# Minibinder variants against mouse ribosomal protein eL34

The target is large ribosomal subunit protein eL34 from Mus musculus.

Target sequence: MVQRLTYRRRLSYNTASNKTRLSRTPGNRIVYLYTKKVGKAPKSACGVCPGRLRGVRAVRPKVLMRLSKTQKHVSRAYGGSMCAKCVRDRIKRAFLIEEQKIVVKVLKAQAQSQKAK

Starting binder: PSMDEMMKRIMMALAAGEPDADIRRAVQALARSTYIIAMLIMNGEVSDRAIRRAERHIREIKRLMRGFSPEVRAALQKAIDRHEYFIRELKARQ

The predicted pose of the binder on its target:
Amino acid sequence: MVQRLTYRRRLSYNTASNKTRLSRTPGNRIVYLYTKKVGKAPKSACGVCPGRLRGVRAVRPKVLMRLSKTQKHVSRAYGGSMCAKCVRDRIKRAFLIEEQKIVVKVLKAQAQSQKAK
Amino acid sequence: PSMDEMMKRIMMALAAGEPDADIRRAVQALARSTYIIAMLIMNGEVSDRAIRRAERHIREIKRLMRGFSPEVRAALQKAIDRHEYFIRELKARQ
């Protein structure tokens, strides 16, 4: 006769939050122990890249407070929050914006010089 | 903004401002150098030929600006300093 097993929490369905494993107690009974969901590394903060960041520990959110900064971060600019491609794009964009400002400034300075004769 | 959009904005600004020929050539050389540097930033791979092209455009700007007003020279020098900084950073990645 096998032991009947029931969930030990109120939620009765086999959902992702309700995953279990079997365990044997000292009294030789089989019980459910609840397992944690698989941790996932963060996605890039850009919102468009589908991949997960490399070099950052893939843990559940509550575990993050136990990790050191080096486990949540890489040494690159925006390390731990943005992928290298997004970082390069951000640097390029900043460079282009500043160049546009400089071109406008050059043309304005030349126009003022022509007026002064 | 994309590189194409920025180049379009520069061309529109040149048309509207109607600068003299030397200022126009200097701004066009600056735009060409900007395009090359932006491409190199994105690609991660550094081409010696592309760097030499950007440096040639910078030298052209330096030659032209000798005849410009102090205000125009100061603005162009700021751009040149930024271009040379990025070129050094790109060379260091090789």

All structures and binding changes come from a computational model that assesses predicted interfaces, and none is measured.

Trial 1. The starting binder, the first reference, receives Met3→Glu in helix 1 and Ala79→Ser in helix 4. The original residues touch target Leu96 and Ile102, respectively. Together, the mutations improve predicted binding, and this variant becomes the reference. Glu3 forms a salt bridge with target Lys92, while Ser79 keeps the Ile102 contact and hydrogen-bonds to target Glu99. Either polar interaction could explain the gain.

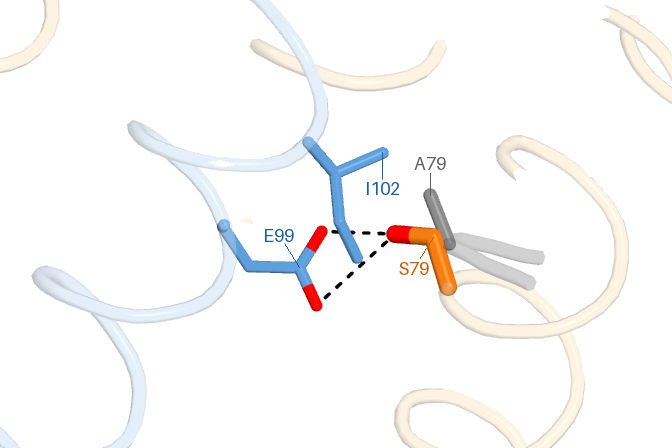
Ala79→Ser beside target Glu99 and Ile102, with the old side chain gray, the new one orange and target residues blue. The close-ups each come from a single predicted structure, whose polar contacts are dashed; the discussion ignores those that don't recur across predictions.

Trial 2. Glu3→Ile, Val72→Asn and Phe86→Val replace the salt-bridge partner of target Lys92, a contact with target Ala109 and a ring against target Ile91 and Phe95. The prediction is a large regression from the reference. The binder cannot be placed reliably, possibly because a charge pair and nonpolar packing are removed together.

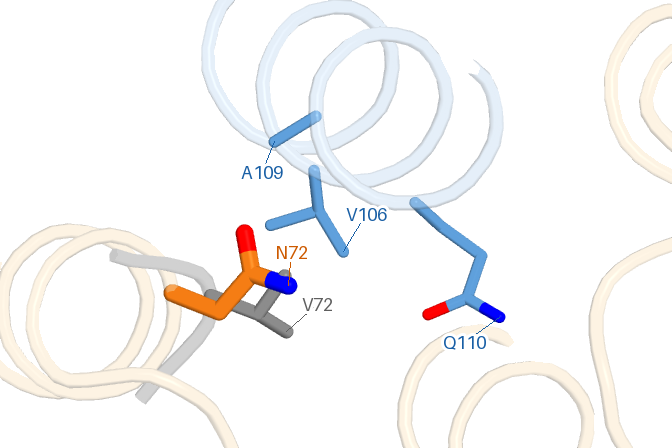
Val72→Asn near target Val106, Ala109 and Gln110.

Trial 3. Ile41→Met alters a helix 2 residue nestled among target Arg88, Ile91, Lys92 and Phe95. The variant is predicted to bind far worse, and no dependable complex emerges. Branched isoleucine may fit this patch more readily than flexible methionine, at least in this background.

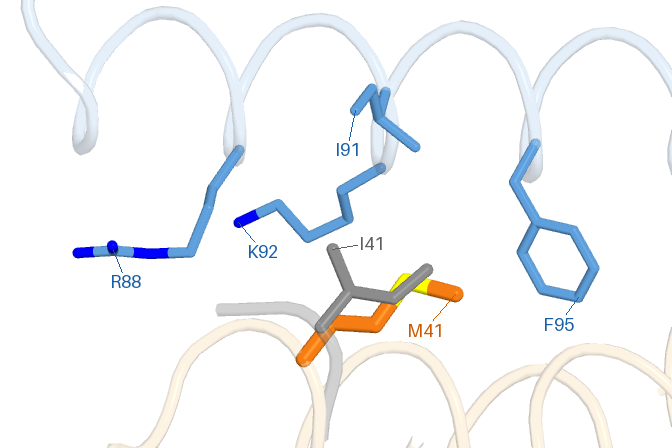
Ile41→Met among target Arg88, Ile91, Lys92 and Phe95.

Trial 4. Ala13→Tyr changes a helix 1 residue that grazes target Leu107, and His83→Lys a helix 4 residue that contacts target Phe95 and hydrogen-bonds to target Glu99. The pair is expected to disfavor complex formation. Tyr13 reaches target Gln100 and Val104, and Lys83 forms a salt bridge with Glu99. However, binder Arg9 loses its hydrogen bond to Gln100 and binder Val27 leaves target Val103, losses that may outweigh the additions.

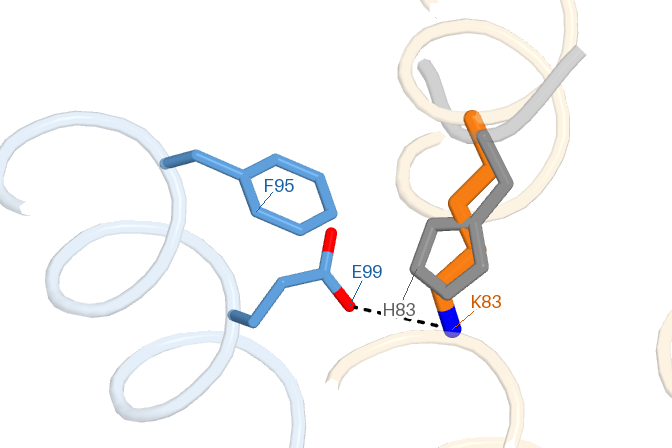
His83→Lys beside target Phe95 and Glu99.

Trial 5. Asp4→Pro changes an early helix 1 residue with no consistent target contact. In this binder, the mutation improves predicted binding and joins the reference. Pro4 also lacks a steady partner, so direct contacts do not explain the gain. Proline is often tolerated at helix starts and may adjust the fit: elsewhere, binder Val72 now meets target Val106, while Ser79 leaves target Ile102.

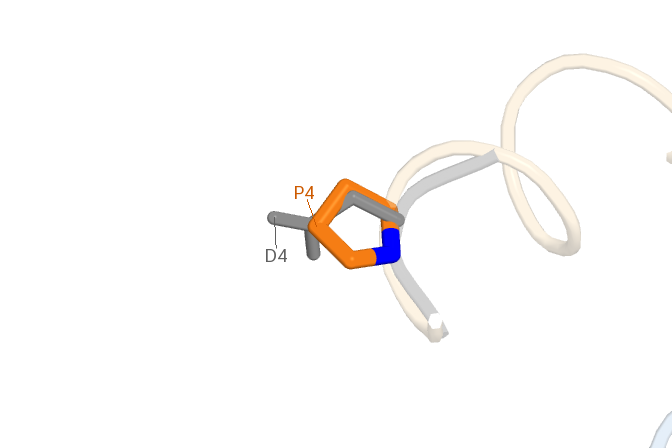
Asp4→Pro, with no target residue near enough to draw.

Trial 6. Ile41→Met is applied to the Pro4 reference, where the isoleucine rests on target Ile91 and Lys92. The computed result is a large step down. Again no reliable arrangement is found, suggesting that Pro4 does not help accommodate methionine.

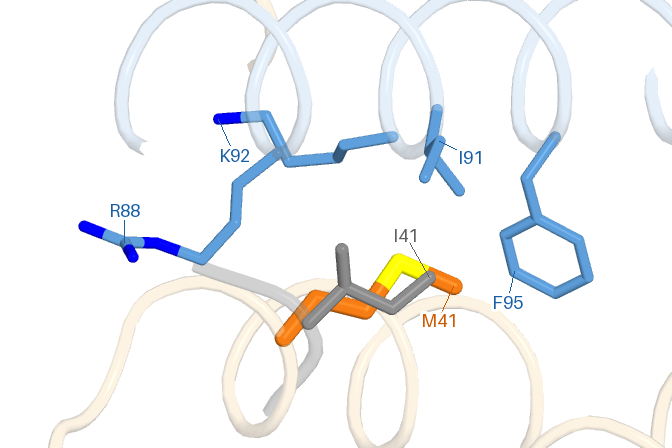
Ile41→Met with target Arg88, Ile91, Lys92 and Phe95.

Trial 7. Ile41→Asp, Glu71→Leu and Ser79→Tyr alter, respectively, packing against target Ile91 and Lys92, a contact with target Ala109 and a hydrogen bond to target Glu99. Modelled binding is far weaker, with no trustworthy placement. Burying a carboxylate at position 41 could be costly, as could crowding a large ring into position 79.

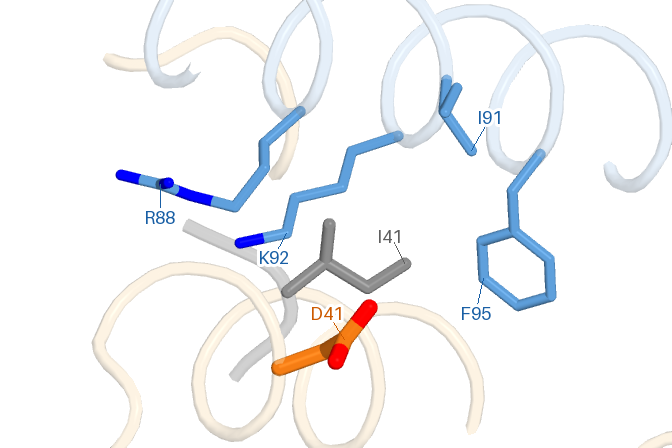
Ile41→Asp among target Arg88, Ile91, Lys92 and Phe95.

Trial 8. Ile10→Leu, Met42→Tyr and Val72→Ile are combined. Ile10 touches target Val103, Val72 touches target Val106, and Met42 in helix 2 lies along target Arg88, Asp89 and Lys92. The set is predicted to disfavor complex formation strongly. The new contacts are uncertain; a rigid ring may follow those target side chains less well than methionine, but its effect is not isolated.

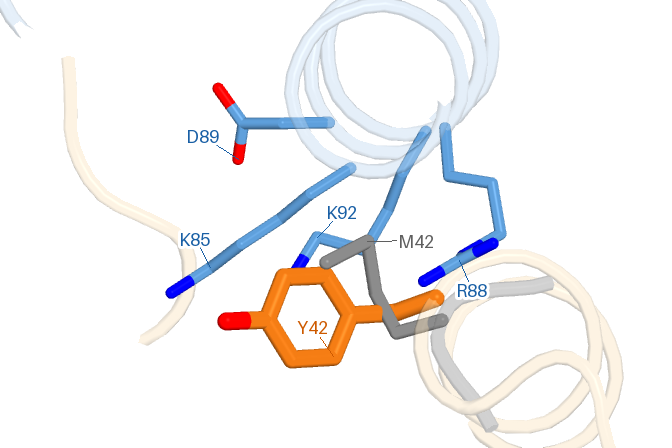
Met42→Tyr near target Lys85, Arg88, Asp89 and Lys92.

Trial 9. Pro19→Ser changes a loop residue that leans on target Leu107. When introduced, it impairs predicted binding. Ser19 only brushes the leucine, and binder Pro1 loses contact with target Ile97. Proline probably offers both a nonpolar surface and a stiffer loop between helices 1 and 2.

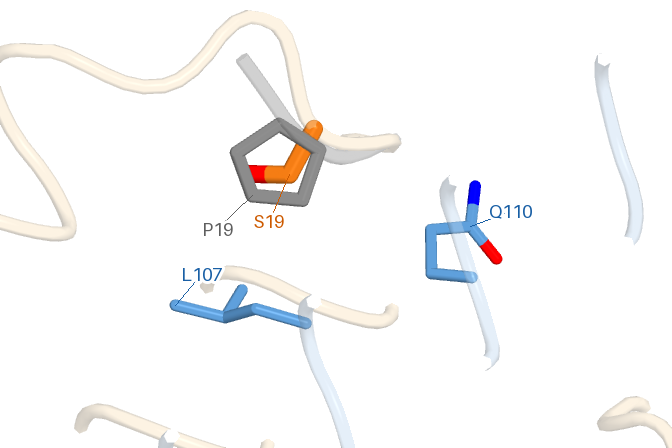
Pro19→Ser near target Leu107 and Gln110.

Trial 10. Arg9→Glu replaces a hydrogen-bond partner of target Gln100, and Met42→Ile the side chain along target Arg88, Asp89 and Lys92. This is a predicted regression from the reference. Glu9 keeps the hydrogen bond but not the packing, while Ile42 keeps all three neighbors and adds a backbone hydrogen bond to Arg88. Binder Glu3 loses its salt bridge to Lys92, which may contribute to the decline.

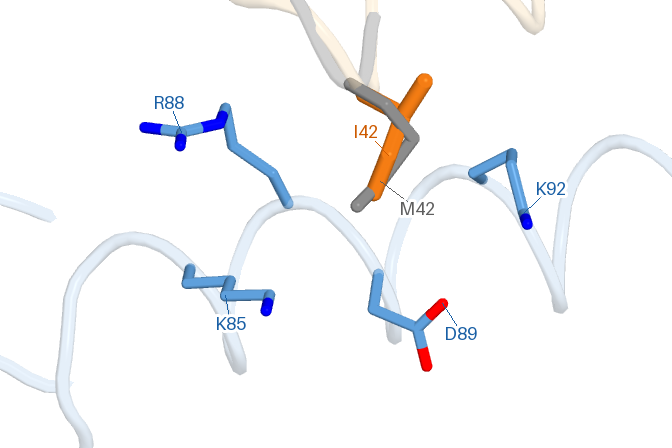
Met42→Ile near target Lys85, Arg88, Asp89 and Lys92.

Trial 11. Asp20→His, Ile37→Leu and Met42→Glu are made together. Loop residue Asp20 skims target Gln110 and Gln114, Ile37 sits against target Phe95, and Met42 spans target Arg88, Asp89 and Lys92. The variant is expected to bind much worse, and its position is unresolved. Repulsion between Glu42 and target Asp89, or altered packing at Phe95, could be responsible.

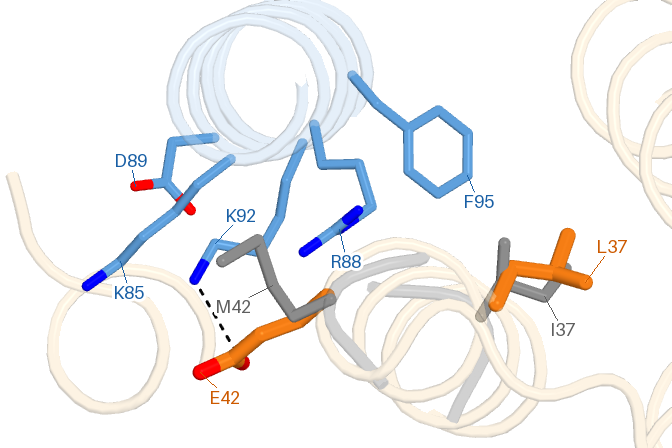
Met42→Glu and Ile37→Leu with target Lys85, Arg88, Asp89, Lys92 and Phe95.

Trial 12. Arg82→Asn shortens a helix 4 residue that contacts target Phe95 and Glu98 and forms a salt bridge with target Glu99. The mutation leaves predicted complex formation essentially unaffected and is not retained. Asn82 hydrogen-bonds to Glu99, suggesting that a neutral donor can stand in for the charge.

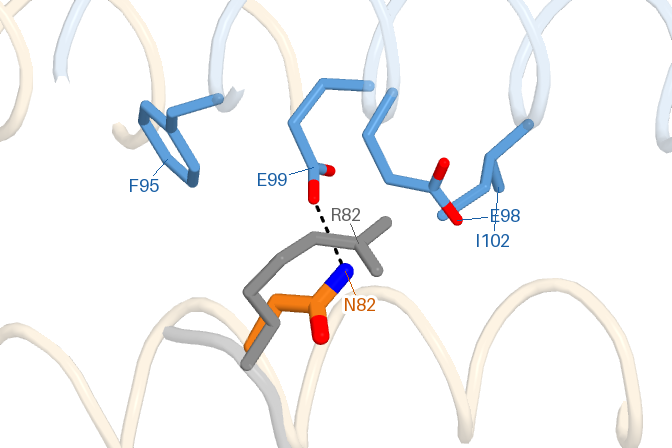
Arg82→Asn beside target Phe95, Glu98, Glu99 and Ile102.

Trial 13. His83→Asn removes the ring that lies against target Phe95 and hydrogen-bonds to target Glu99. On its own, it severely impairs predicted binding, leaving no credible complex to inspect. Asparagine can donate hydrogen bonds, as can the lysine of trial 4, so histidine's shape and reach probably matter too.

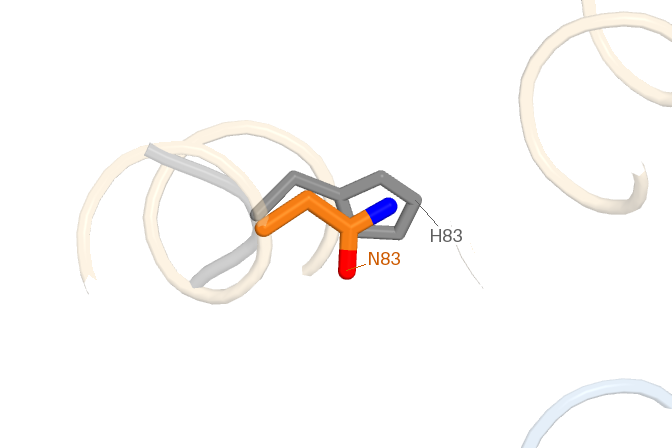
His83→Asn with the old binder superimposed on the new pose and no target residue near enough to draw.

Trial 14. Glu18→Gln changes a loop residue at the fringe of target Gln114, while Ile41→Met again replaces the contact with target Ile91 and Lys92. The prediction shows little change from the reference, which stays in place. Met41 touches target Lys92 and Phe95, and binder Met6 and Leu14 gain contacts. Methionine can therefore be accommodated, although the contacts do not explain why it fares differently alongside Gln18.

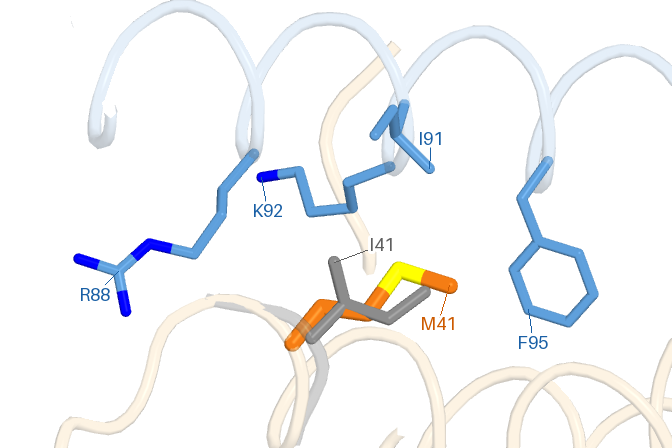
Ile41→Met beside target Arg88, Ile91, Lys92 and Phe95.

Trial 15. Ile41→Tyr enlarges the residue on target Ile91 and Lys92, and Ala75→Met a helix 4 residue on target Lys105. This variant has far poorer computed binding. Tyr41 contacts target Arg88 and Ile91, and Met75 adds target Val106, but binder Met6, Met42 and Glu71 each lose a contact. The extra bulk at either site may shift the binder unfavorably.

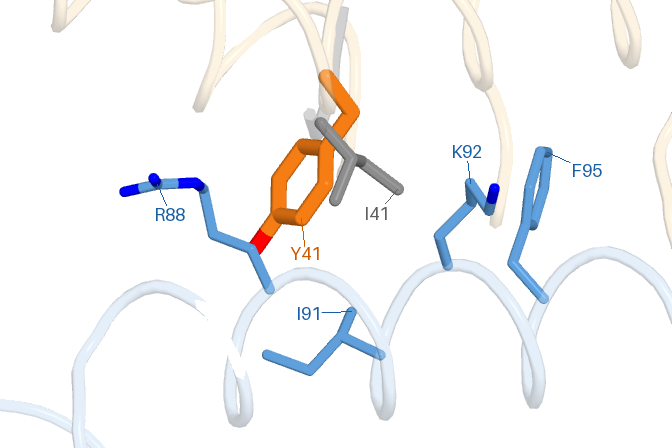
Ile41→Tyr among target Arg88, Ile91, Lys92 and Phe95.

Trial 16. Ser79→His, Arg82→Lys and Phe86→Leu change two helix 4 partners of target Glu99 and the ring against target Ile91 and Phe95. Together they are expected to disfavor complex formation strongly. No binding geometry is dependable. Since position 82 tolerates asparagine, crowding at 79 or loss of the ring at 86 seems likelier, though lysine is not tested alone.

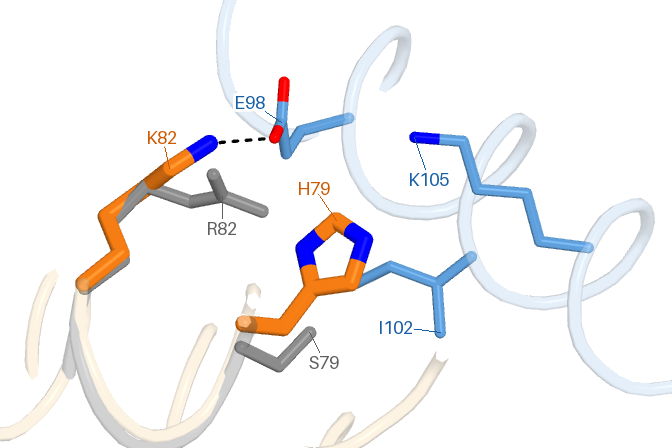
Arg82→Lys and Ser79→His near target Glu98, Ile102 and Lys105, with the old binder superimposed on the new pose.

Trial 17. Ile23→Val and Ile41→Ser shrink two helix 2 residues, the first touching target Gln110 and the second target Ile91 and Lys92. In this binder, they greatly impair predicted binding, and the complex is poorly defined. Small, polar serine plausibly leaves the nonpolar surface around Ile91 uncovered.

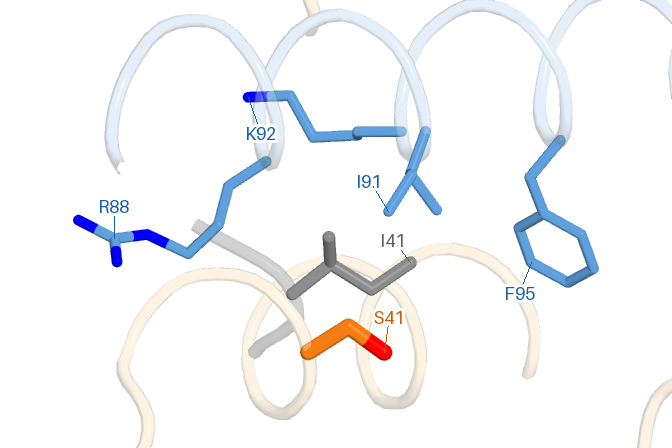
Ile41→Ser among target Arg88, Ile91, Lys92 and Phe95.

Trial 18. Asp20→Asn, Ile23→Val and Val27→Leu are combined. Asp20 grazes target Gln110 and Gln114, while Ile23 and Val27 in helix 2 touch target Gln110 and Val103. The variant is a predicted improvement and becomes the reference. Asn20 remains peripheral, and Val23 keeps its contact, which points to Ser41 as the liability in trial 17. Leu27 spans target Val103, Val106 and Leu107, and binder Glu3 adds a salt bridge to target Arg93. Wider nonpolar coverage may help, but no mutation is isolated.

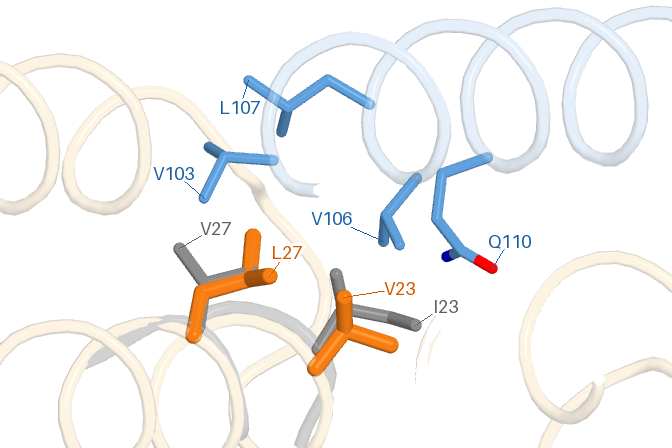
Val27→Leu and Ile23→Val with target Val103, Val106, Leu107 and Gln110.

The best design is that of trial 18, carrying Met3→Glu, Asp4→Pro, Asp20→Asn, Ile23→Val, Val27→Leu and Ala79→Ser. It is predicted to bind far better than the start, with moderate confidence in its interface.

Final binder: PSEPEMMKRIMMALAAGEPNADVRRALQALARSTYIIAMLIMNGEVSDRAIRRAERHIREIKRLMRGFSPEVRAALQKSIDRHEYFIRELKARQ

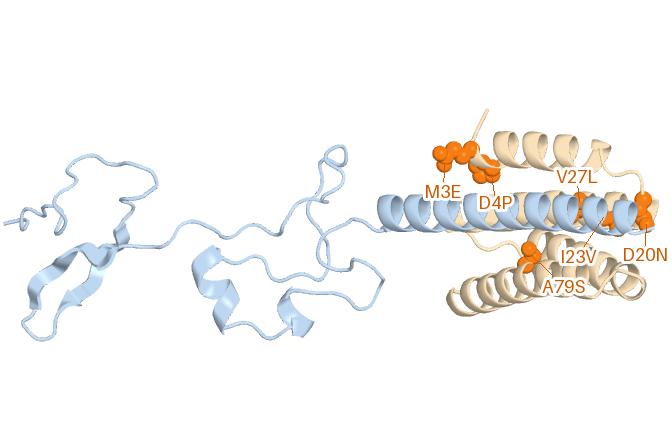
The final complex, with the target pale blue, the binder pale orange and side chains that differ from the start as orange spheres.

The predictions favor a binder that covers the target's helical face from Arg88 to Gln110 with closely fitted nonpolar side chains. Binder Ile37, Ile41 and Phe86 enclose target Ile91 and Phe95, with Met42 alongside, while Leu27 covers target Val103, Val106 and Leu107. Polar partners complete the interface: Glu3 pairs with target Lys92 and Arg93, and small Ser79, the His83 ring and either arginine or asparagine at 82 engage target Glu99. Proline is favored at binder positions 4 and 19.

The clearest changes to avoid are His83→Asn and Pro19→Ser. Position 41 is safest as isoleucine, since methionine is at best neutral and every variant with aspartate, serine or tyrosine there ranks far lower. Rings at 79, smaller residues at 86 and replacements for Met42 also appear disfavored, although, like those three substitutions, they are tested only alongside other mutations.